# Substitutions in a nanobody against a nucleotidyltransferase domain

The target was a nucleotidyltransferase domain-containing protein from a Leptospiraceae bacterium, and the binder was a 125-residue nanobody.

Target sequence: MIIQEIQNIIYKKQDEIQILCQKYHIESLRIFGSAIRKDFTMNSDIDLLVEFKKEKIPGFIGFIKIQNEISKIFERHVDLNTPEDLHDFFKEKVNKEAERIYVAA

Starting nanobody: QVQLVETGGGLVQAGGSLRLSCAASGRTVSGYRMAWFRQAPGTEREFVALINPDGSTYYADSVKGRFVISRDNDKNMAYLQMNSLKSEDTAIYYCGAGLLLSPALATRADVYNYWGQGTQVTVSS

Structure prediction before any mutation:
């Protein structure tokens, strides 16, 4: 099943994801959207919600660099989002469905 | 969306055994870390045991050697075999599921994304 494939990638690549999150001072990383719903396909993007440590928030170019590096780990395009990027209409749904995959120690 | 339902709780004499089951539905959970927590009145949820997607396990010191966690991915189930039960094991037992990658944090209740309603285990002397 497609969503099971994403679960497996997250577990298999956990060291790479942890190293990346530590490198870029990420406080938490959550997955949401089609990747955790039954409508996910092999062509679907992966939606991630990132929170950075206070005073460590990257600029635009740095943010795109992080998105590209994460996309390489998942071997497909990752849409990286911050809580501020979410439209108010979707915030409640995303917060309810998003699943935590990384939290800083 | 994942739903978890615990079964198998009940009243048991000290020294006895129970087997708890956690049935998952809505999605296959074979790639999730599954865990059992327990909660006695007036306390926070206490970690009991976890099982990773690769089958590796970890136990709280208080239950190590007495409890065995297992999973059956074909049935989308997790289990907790509880042996040599003591009165201190009396609690509501909760099954949790999550994708959290940090092993150091896997014993924290707040990192699990889904929870069942719980099943009561009462150990009488």
């Amino acid at each position: 099943m497609i969503i099971q494939e994403i679960q497996n990638i997250i577990y298999k690549k956990q060291d790479e994801i942890q190293i990346l999150c530590q490198k870029y001072h990420i406080e938490s990383l959550r997955i949401f959207g089609s990747a955790i719903r039954k409508d996910f396909t092999m062509n679907s993007d992966i939606d991630l919600l990132v929170e950075f440590k206070k005073e460590k928030i990257p600029g635009f170019i740095g943010f795109i660099k992080i998105q590209n590096e994460i996309s390489k780990i998942f071997e497909r395009h990752v849409d990286l989002n911050t809580p501020e990027d979410l439209h108010d209409f979707f915030k409640e749904k995303v917060n309810k469905e998003a699943e935590r995959i990384y939290v800083a120690a | 969306q994942v739903q978890l339902v615990e079964t198998g709780g009940g009243l048991v004499q000290a020294g006895g055994s129970l087997r708890l089951s956690c049935a998952a539905s809505g999605r296959t959970v074979s790639g999730y870390r599954m865990a059992w927590f327990r909660q006695a009145p007036g306390t926070e949820r206490e970690f009991v045991a976890l099982i990773n997607p690769d089958g590796s396990t970890y136990y709280a010191d208080s239950v190590k050697g007495r409890f065995v966690i297992s999973r059956d991915n074909d049935k989308n189930m997790a289990y907790l075999q509880m042996n040599s039960l003591k009165s201190e094991d009396t609690a509501i037992y909760y099954c949790g599921a999550g994708l959290l990658l940090s092993p150091a944090l896997a014993t924290r209740a707040d990192v699990y994304n889904y929870w069942g309603q719980g099943t009561q285990v009462t150990v009488s002397s």

The target site combined a helical face, bearing Gln7, Ile10, Tyr11, Gln14, Ile17 and Gln18, with a strand running from Glu99 to Val103. Numbering is sequential along each chain and follows no antibody scheme.

All structures and binding outcomes were computed, and none was measured. Each candidate was made from and compared with the reference, the best design so far, which was initially the starting nanobody.

## Val111Trp

Modeled in CDR3, Val111Trp appeared to impair binding. The valine only grazed target Arg100, and the tryptophan could not be placed reliably, so the contacts left the loss unexplained. The candidate was dropped.

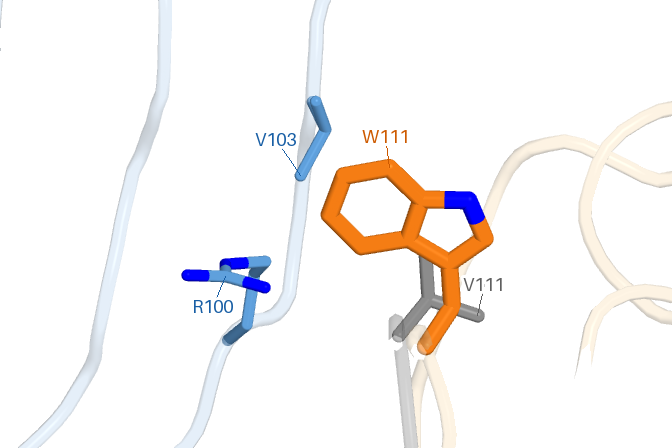
Val111Trp near target Arg100 and Val103, with the old side chain gray, the new one orange and target residues blue. Throughout, dashed lines are the polar contacts of just the one model drawn; only those that persist from model to model count as bonds in the text.

## Leu100His

Under Leu100His, predicted binding was worse, and leucine stayed. This CDR3 residue lay against target Tyr102 and Val103. Histidine had no dependable modeled position, but its polar ring plausibly suited that hydrophobic patch less well.

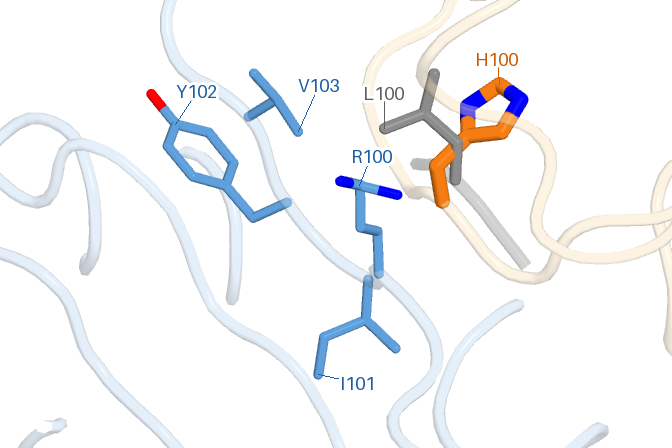
Leu100His beside target Arg100, Ile101, Tyr102 and Val103.

## Tyr32Ser

If Tyr32Ser were made, binding would probably be compromised. The CDR1 tyrosine rested against target Gln7 and Glu99 and hydrogen-bonded to the latter. The variant's geometry was uncertain, but serine was presumably too short to deliver its hydroxyl to the same place. Tyrosine was retained.

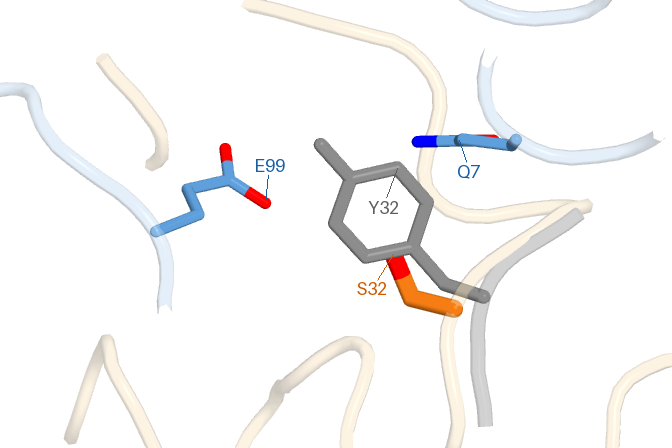
Tyr32Ser with target Gln7 and Glu99.

## Asn113Lys

Predicted binding deteriorated after Asn113Lys, and the reference stood. The CDR3 asparagine touched target Glu99, which might seem a natural partner for lysine. No trustworthy arrangement emerged, however, and the positive charge of neighboring target Arg100 may have opposed it.

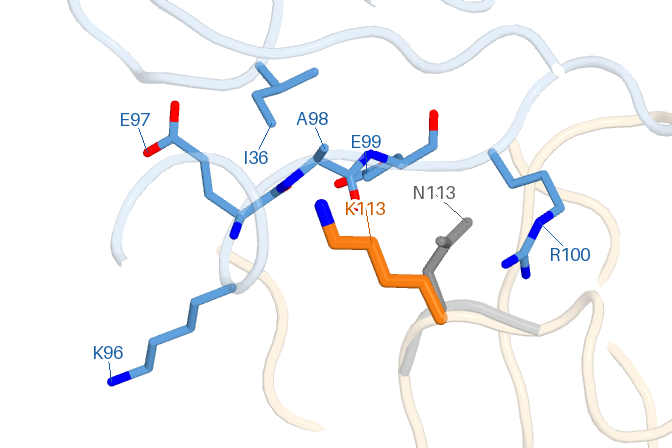
Asn113Lys laid onto the earlier design's pose, near target Glu97, Glu99 and Arg100.

## Tyr32Asn

Relative to the reference, Tyr32Asn reduced predicted binding and was discarded. Asparagine could not be confidently located. Like serine, it could form hydrogen bonds but lacked the ring, suggesting that tyrosine's reach and packing against target Gln7 and Glu99 mattered.

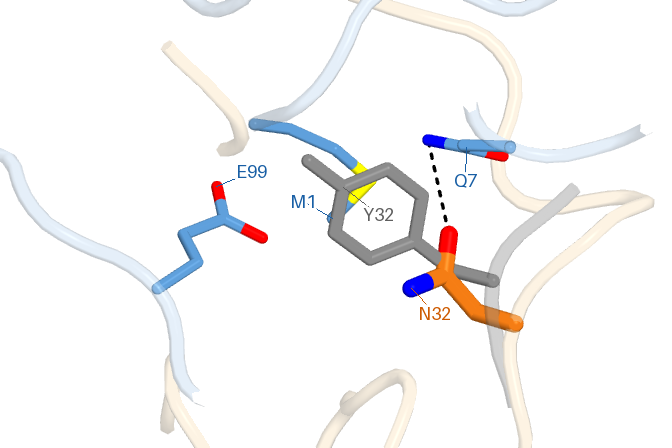
Tyr32Asn with target Met1, Gln7 and Glu99.

## Asn113Gln

In the model, Asn113Gln appeared to leave binding unaffected. Glutamine stayed against target Glu99 and added hydrogen bonds to the backbone of target Ala98 and Arg100. Meanwhile, binder Leu101 lost its backbone hydrogen bond with target Ile101, which may have canceled the local gain. Asparagine was kept.

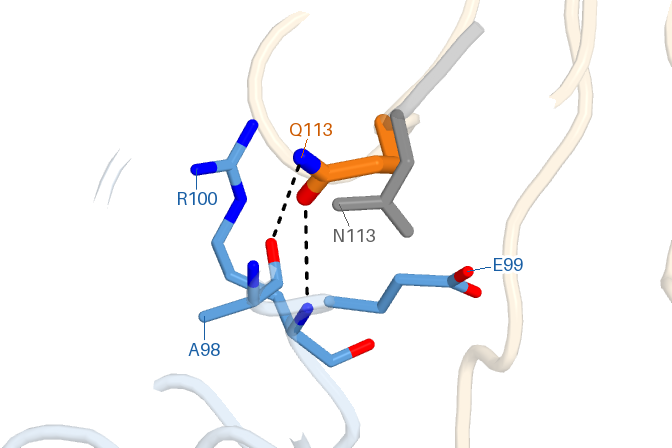
Asn113Gln beside target Ala98, Glu99 and Arg100.

## Asp54Trp

Under Asp54Trp, computed binding was worse. The CDR2 aspartate both touched and hydrogen-bonded to target Tyr11. Tryptophan's placement was unresolved, but exchanging a small hydrogen-bond acceptor for a bulky ring probably disrupted that pairing. The substitution was set aside.

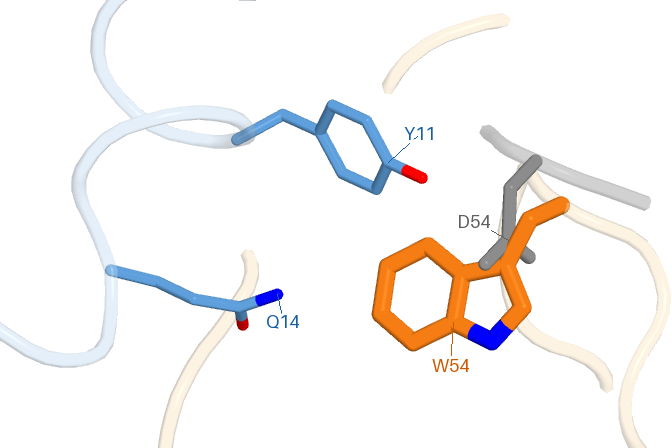
Asp54Trp with target Tyr11 and Gln14.

## Val29Lys

If Val29Lys were made, binding would probably be unchanged. The CDR1 valine made only glancing contact with target Gln7, so there may have been little to lose, although the model gave lysine no firm position. The reference was retained.

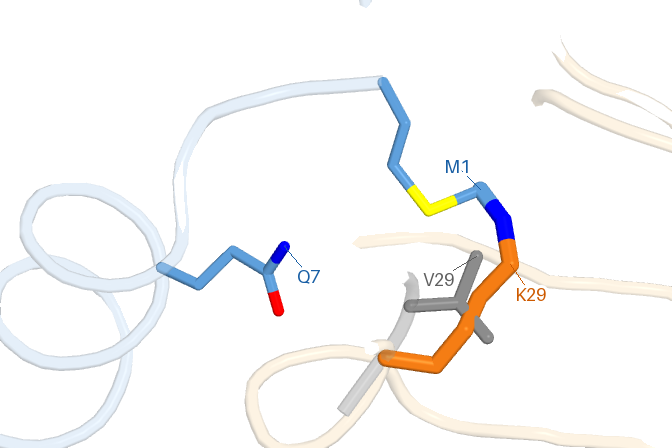
Val29Lys near target Met1 and Gln7.

## Asn113Arg

After Asn113Arg, predicted binding deteriorated, and the candidate was dropped. No reliable structure showed what replaced asparagine's contact with target Glu99. The result echoed that of lysine, suggesting that a long, positive side chain was unwelcome beside target Arg100.

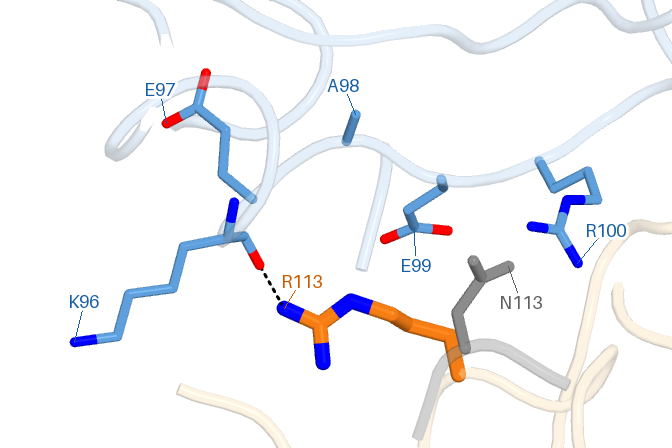
Arg113, from Asn113Arg, beside the target stretch from Lys96 to Arg100.

## Leu101Arg

Leu101Arg reduced predicted binding relative to the reference and was not kept. This CDR3 leucine sat among target Ile10, Gln14, Ile17 and Ile101, and its backbone hydrogen-bonded with that of Ile101. Arginine could not be positioned with confidence, but its length and charge were probably ill suited to so hydrophobic a recess.

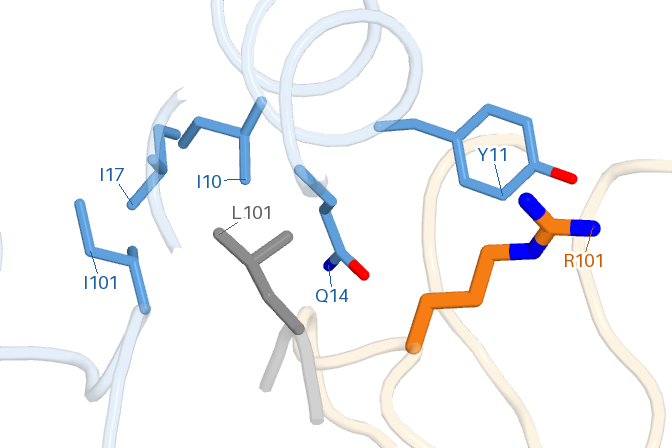
Leu101Arg among target Ile10, Gln14, Ile17 and Ile101.

## Asn113Trp

When modeled, Asn113Trp appeared to impair binding. The contacts that succeeded asparagine's with target Glu99 were uncertain, though a large aromatic ring may have fitted poorly against this charged stretch of strand. The reference stood.

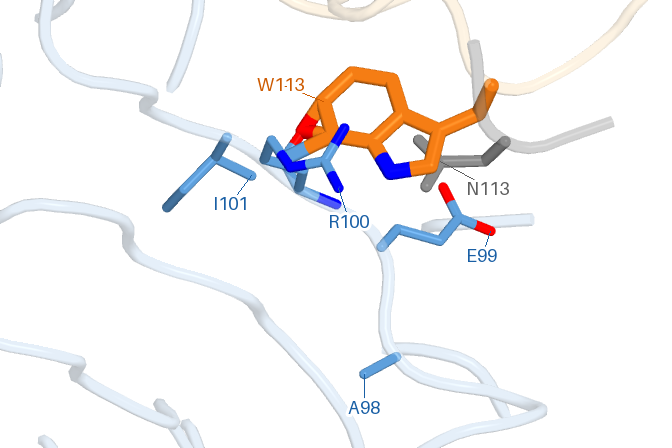
Asn113Trp with target Ala98, Glu99, Arg100 and Ile101.

## Asn52Phe

Under Asn52Phe, expected binding was worse, so the CDR2 asparagine stayed. It lay against target Tyr11, with which phenylalanine might in principle have stacked. No convincing arrangement was found, perhaps because the loop left too little room for a ring.

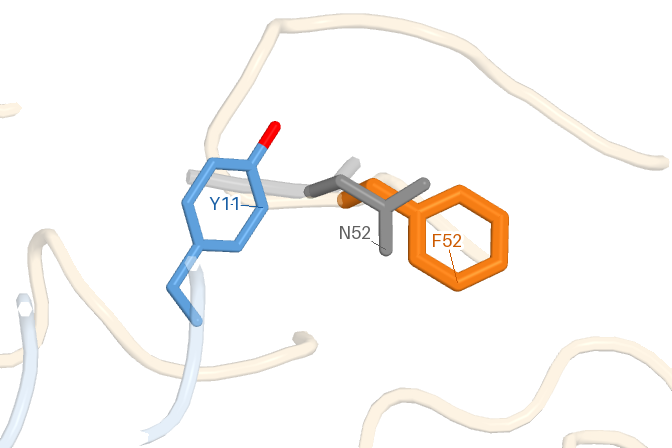
Asn52Phe beside target Tyr11.

## Leu101Val

If Leu101Val were made, binding would probably be greatly improved. Valine kept the contacts with target Gln14, Ile17 and Ile101, including the backbone hydrogen bond, while giving up target Ile10 and gaining target Tyr102.

Unlike arginine, valine preserved the hydrophobic character of the position. Its shorter, β-branched side chain also favors an extended backbone, which may have seated CDR3 better along the target strand, though the modest change in contacts did not itself explain so large a gain. This candidate became the reference.

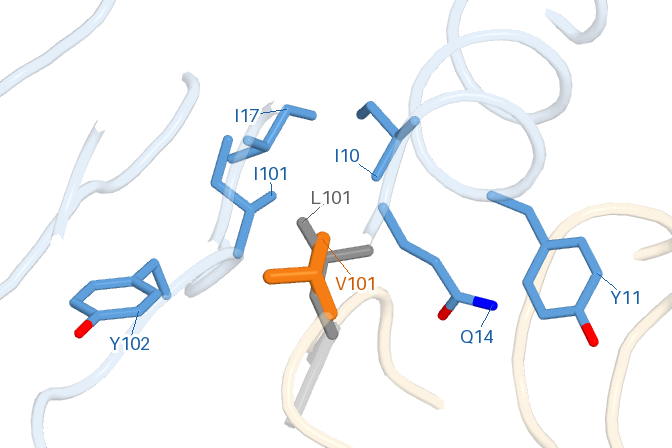
Leu101Val among target Ile10, Gln14, Ile17, Ile101 and Tyr102.

## Asn113Leu

Predicted binding deteriorated sharply after Asn113Leu. In the new reference, asparagine touched target Glu99 and also hydrogen-bonded to the backbone of target Arg100. Leucine, whose position remained uncertain, is similar in size but has no polar side-chain atoms, which pointed to a need for hydrogen bonding here. It was discarded.

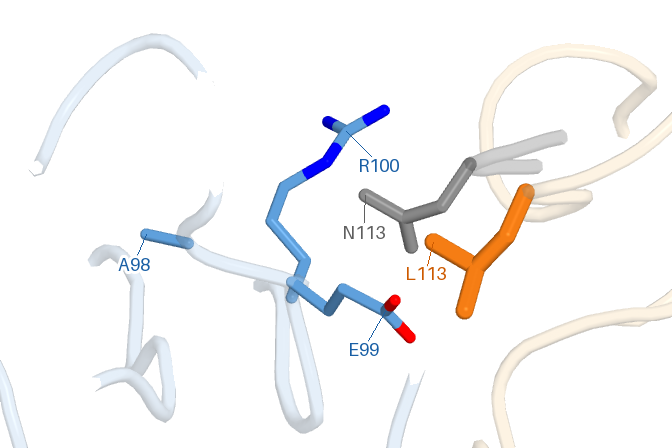
Asn113Leu near target Ala98, Glu99 and Arg100.

## Ser102Asn

Relative to the reference, Ser102Asn improved predicted binding. The CDR3 serine scarcely reached target Gln18, whereas asparagine settled against it. A slightly longer polar side chain probably closed a gap while remaining compatible with the glutamine's amide. The substitution was carried forward with Leu101Val.

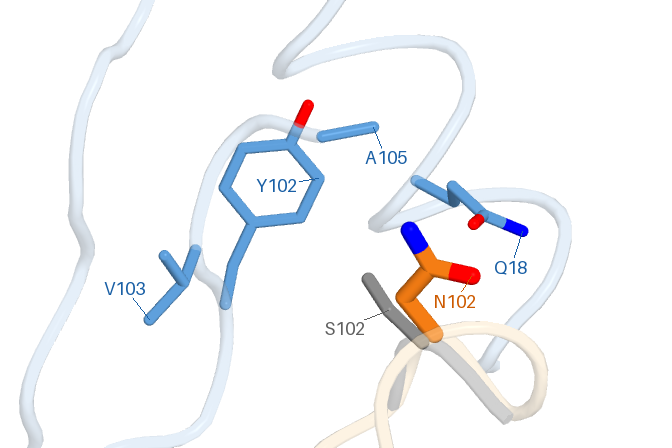
Ser102Asn with target Gln18, Tyr102, Val103 and Ala105.

## Leu99Arg

Modeled in CDR3, Leu99Arg appeared to impair binding. Leucine had rested against target Gln7 and Ile101. Arginine instead touched target Ile10, hydrogen-bonded to the backbone of target Gln7 and formed a salt bridge with target Glu99.

Elsewhere, binder Leu100 gained contact with target Ile101, and binder Asn113 a hydrogen bond to the backbone of target Ala98. However, the backbones of binder Gly31 and Asp110 lost their hydrogen bonds to target Gln7 and Arg100, respectively. These losses, with that of leucine's hydrophobic packing, may have outweighed the new interactions. Leucine was retained.

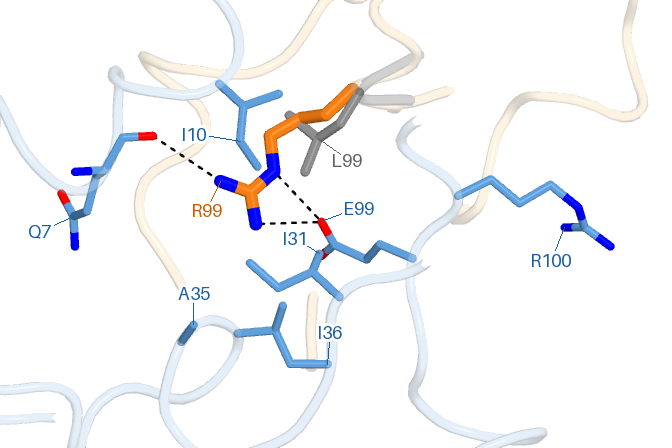
Leu99Arg among target Gln7, Ile10, Glu99 and Arg100.

## Asn113Asp

Under Asn113Asp, predicted binding was better. Aspartate preserved the contact with target Glu99 and the hydrogen bond to the backbone of target Arg100, and it added a salt bridge to that arginine. Binder Leu100 exchanged its packing against the same arginine for a backbone-to-backbone hydrogen bond, while binder Asp110 lost its backbone bond to it.

Keeping asparagine's shape while adding a complementary charge apparently outweighed the repulsion from nearby target Glu99. This candidate became the reference.

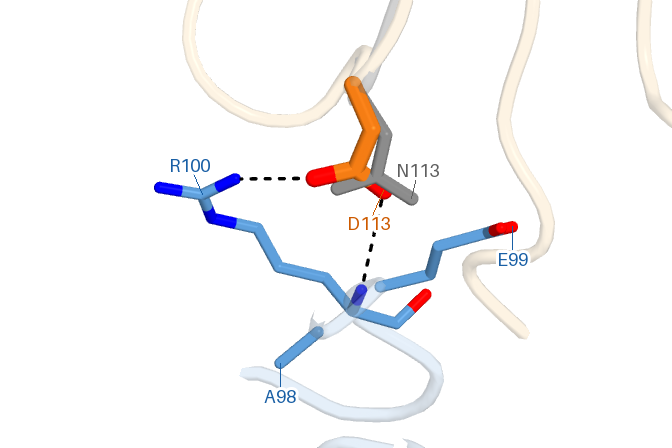
Asn113Asp beside target Ala98, Glu99 and Arg100.

## Leu101Val+Ser102Asn+Asn113Asp

The best design carried these three CDR3 substitutions. It was predicted to bind far better than the starting nanobody, and its interface was modeled with confidence.

Final sequence: QVQLVETGGGLVQAGGSLRLSCAASGRTVSGYRMAWFRQAPGTEREFVALINPDGSTYYADSVKGRFVISRDNDKNMAYLQMNSLKSEDTAIYYCGAGLLVNPALATRADVYDYWGQGTQVTVSS

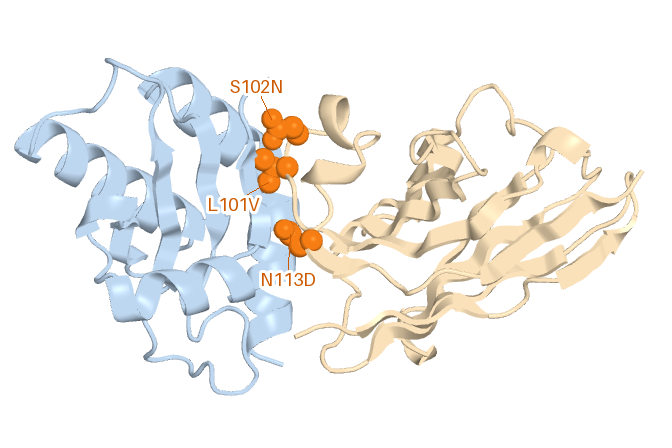
The whole complex, with the target pale blue, the binder pale orange and the side chains of Leu101Val+Ser102Asn+Asn113Asp as orange spheres.

## What the predictions favored

The predictions favored a CDR3 that paired with the target strand, through backbone hydrogen bonds from binder Leu100 to target Arg100 and from binder Val101 to target Ile101. Binder positions 99 to 101 did best with hydrophobic side chains, especially compact valine at 101. Binder position 102 favored asparagine, which in the final model lay against target Tyr102 and hydrogen-bonded to the backbone of target Val103, in place of its earlier contact with Gln18. Binder position 113 favored a short, polar and preferably acidic side chain beside target Arg100.

Outside CDR3, the models preferred the binder's aromatic Tyr32 against target Gln7 and Glu99, and its small, polar Asn52 and Asp54 around target Tyr11. Binder Arg27 and Tyr114 also engaged target Glu99 but were never varied.

In the binder, the predictions argued against arginine at 99 or 101, histidine at 100, small polar replacements at 32, bulky aromatics at 52, 54 or 111, and positive or hydrophobic side chains at 113.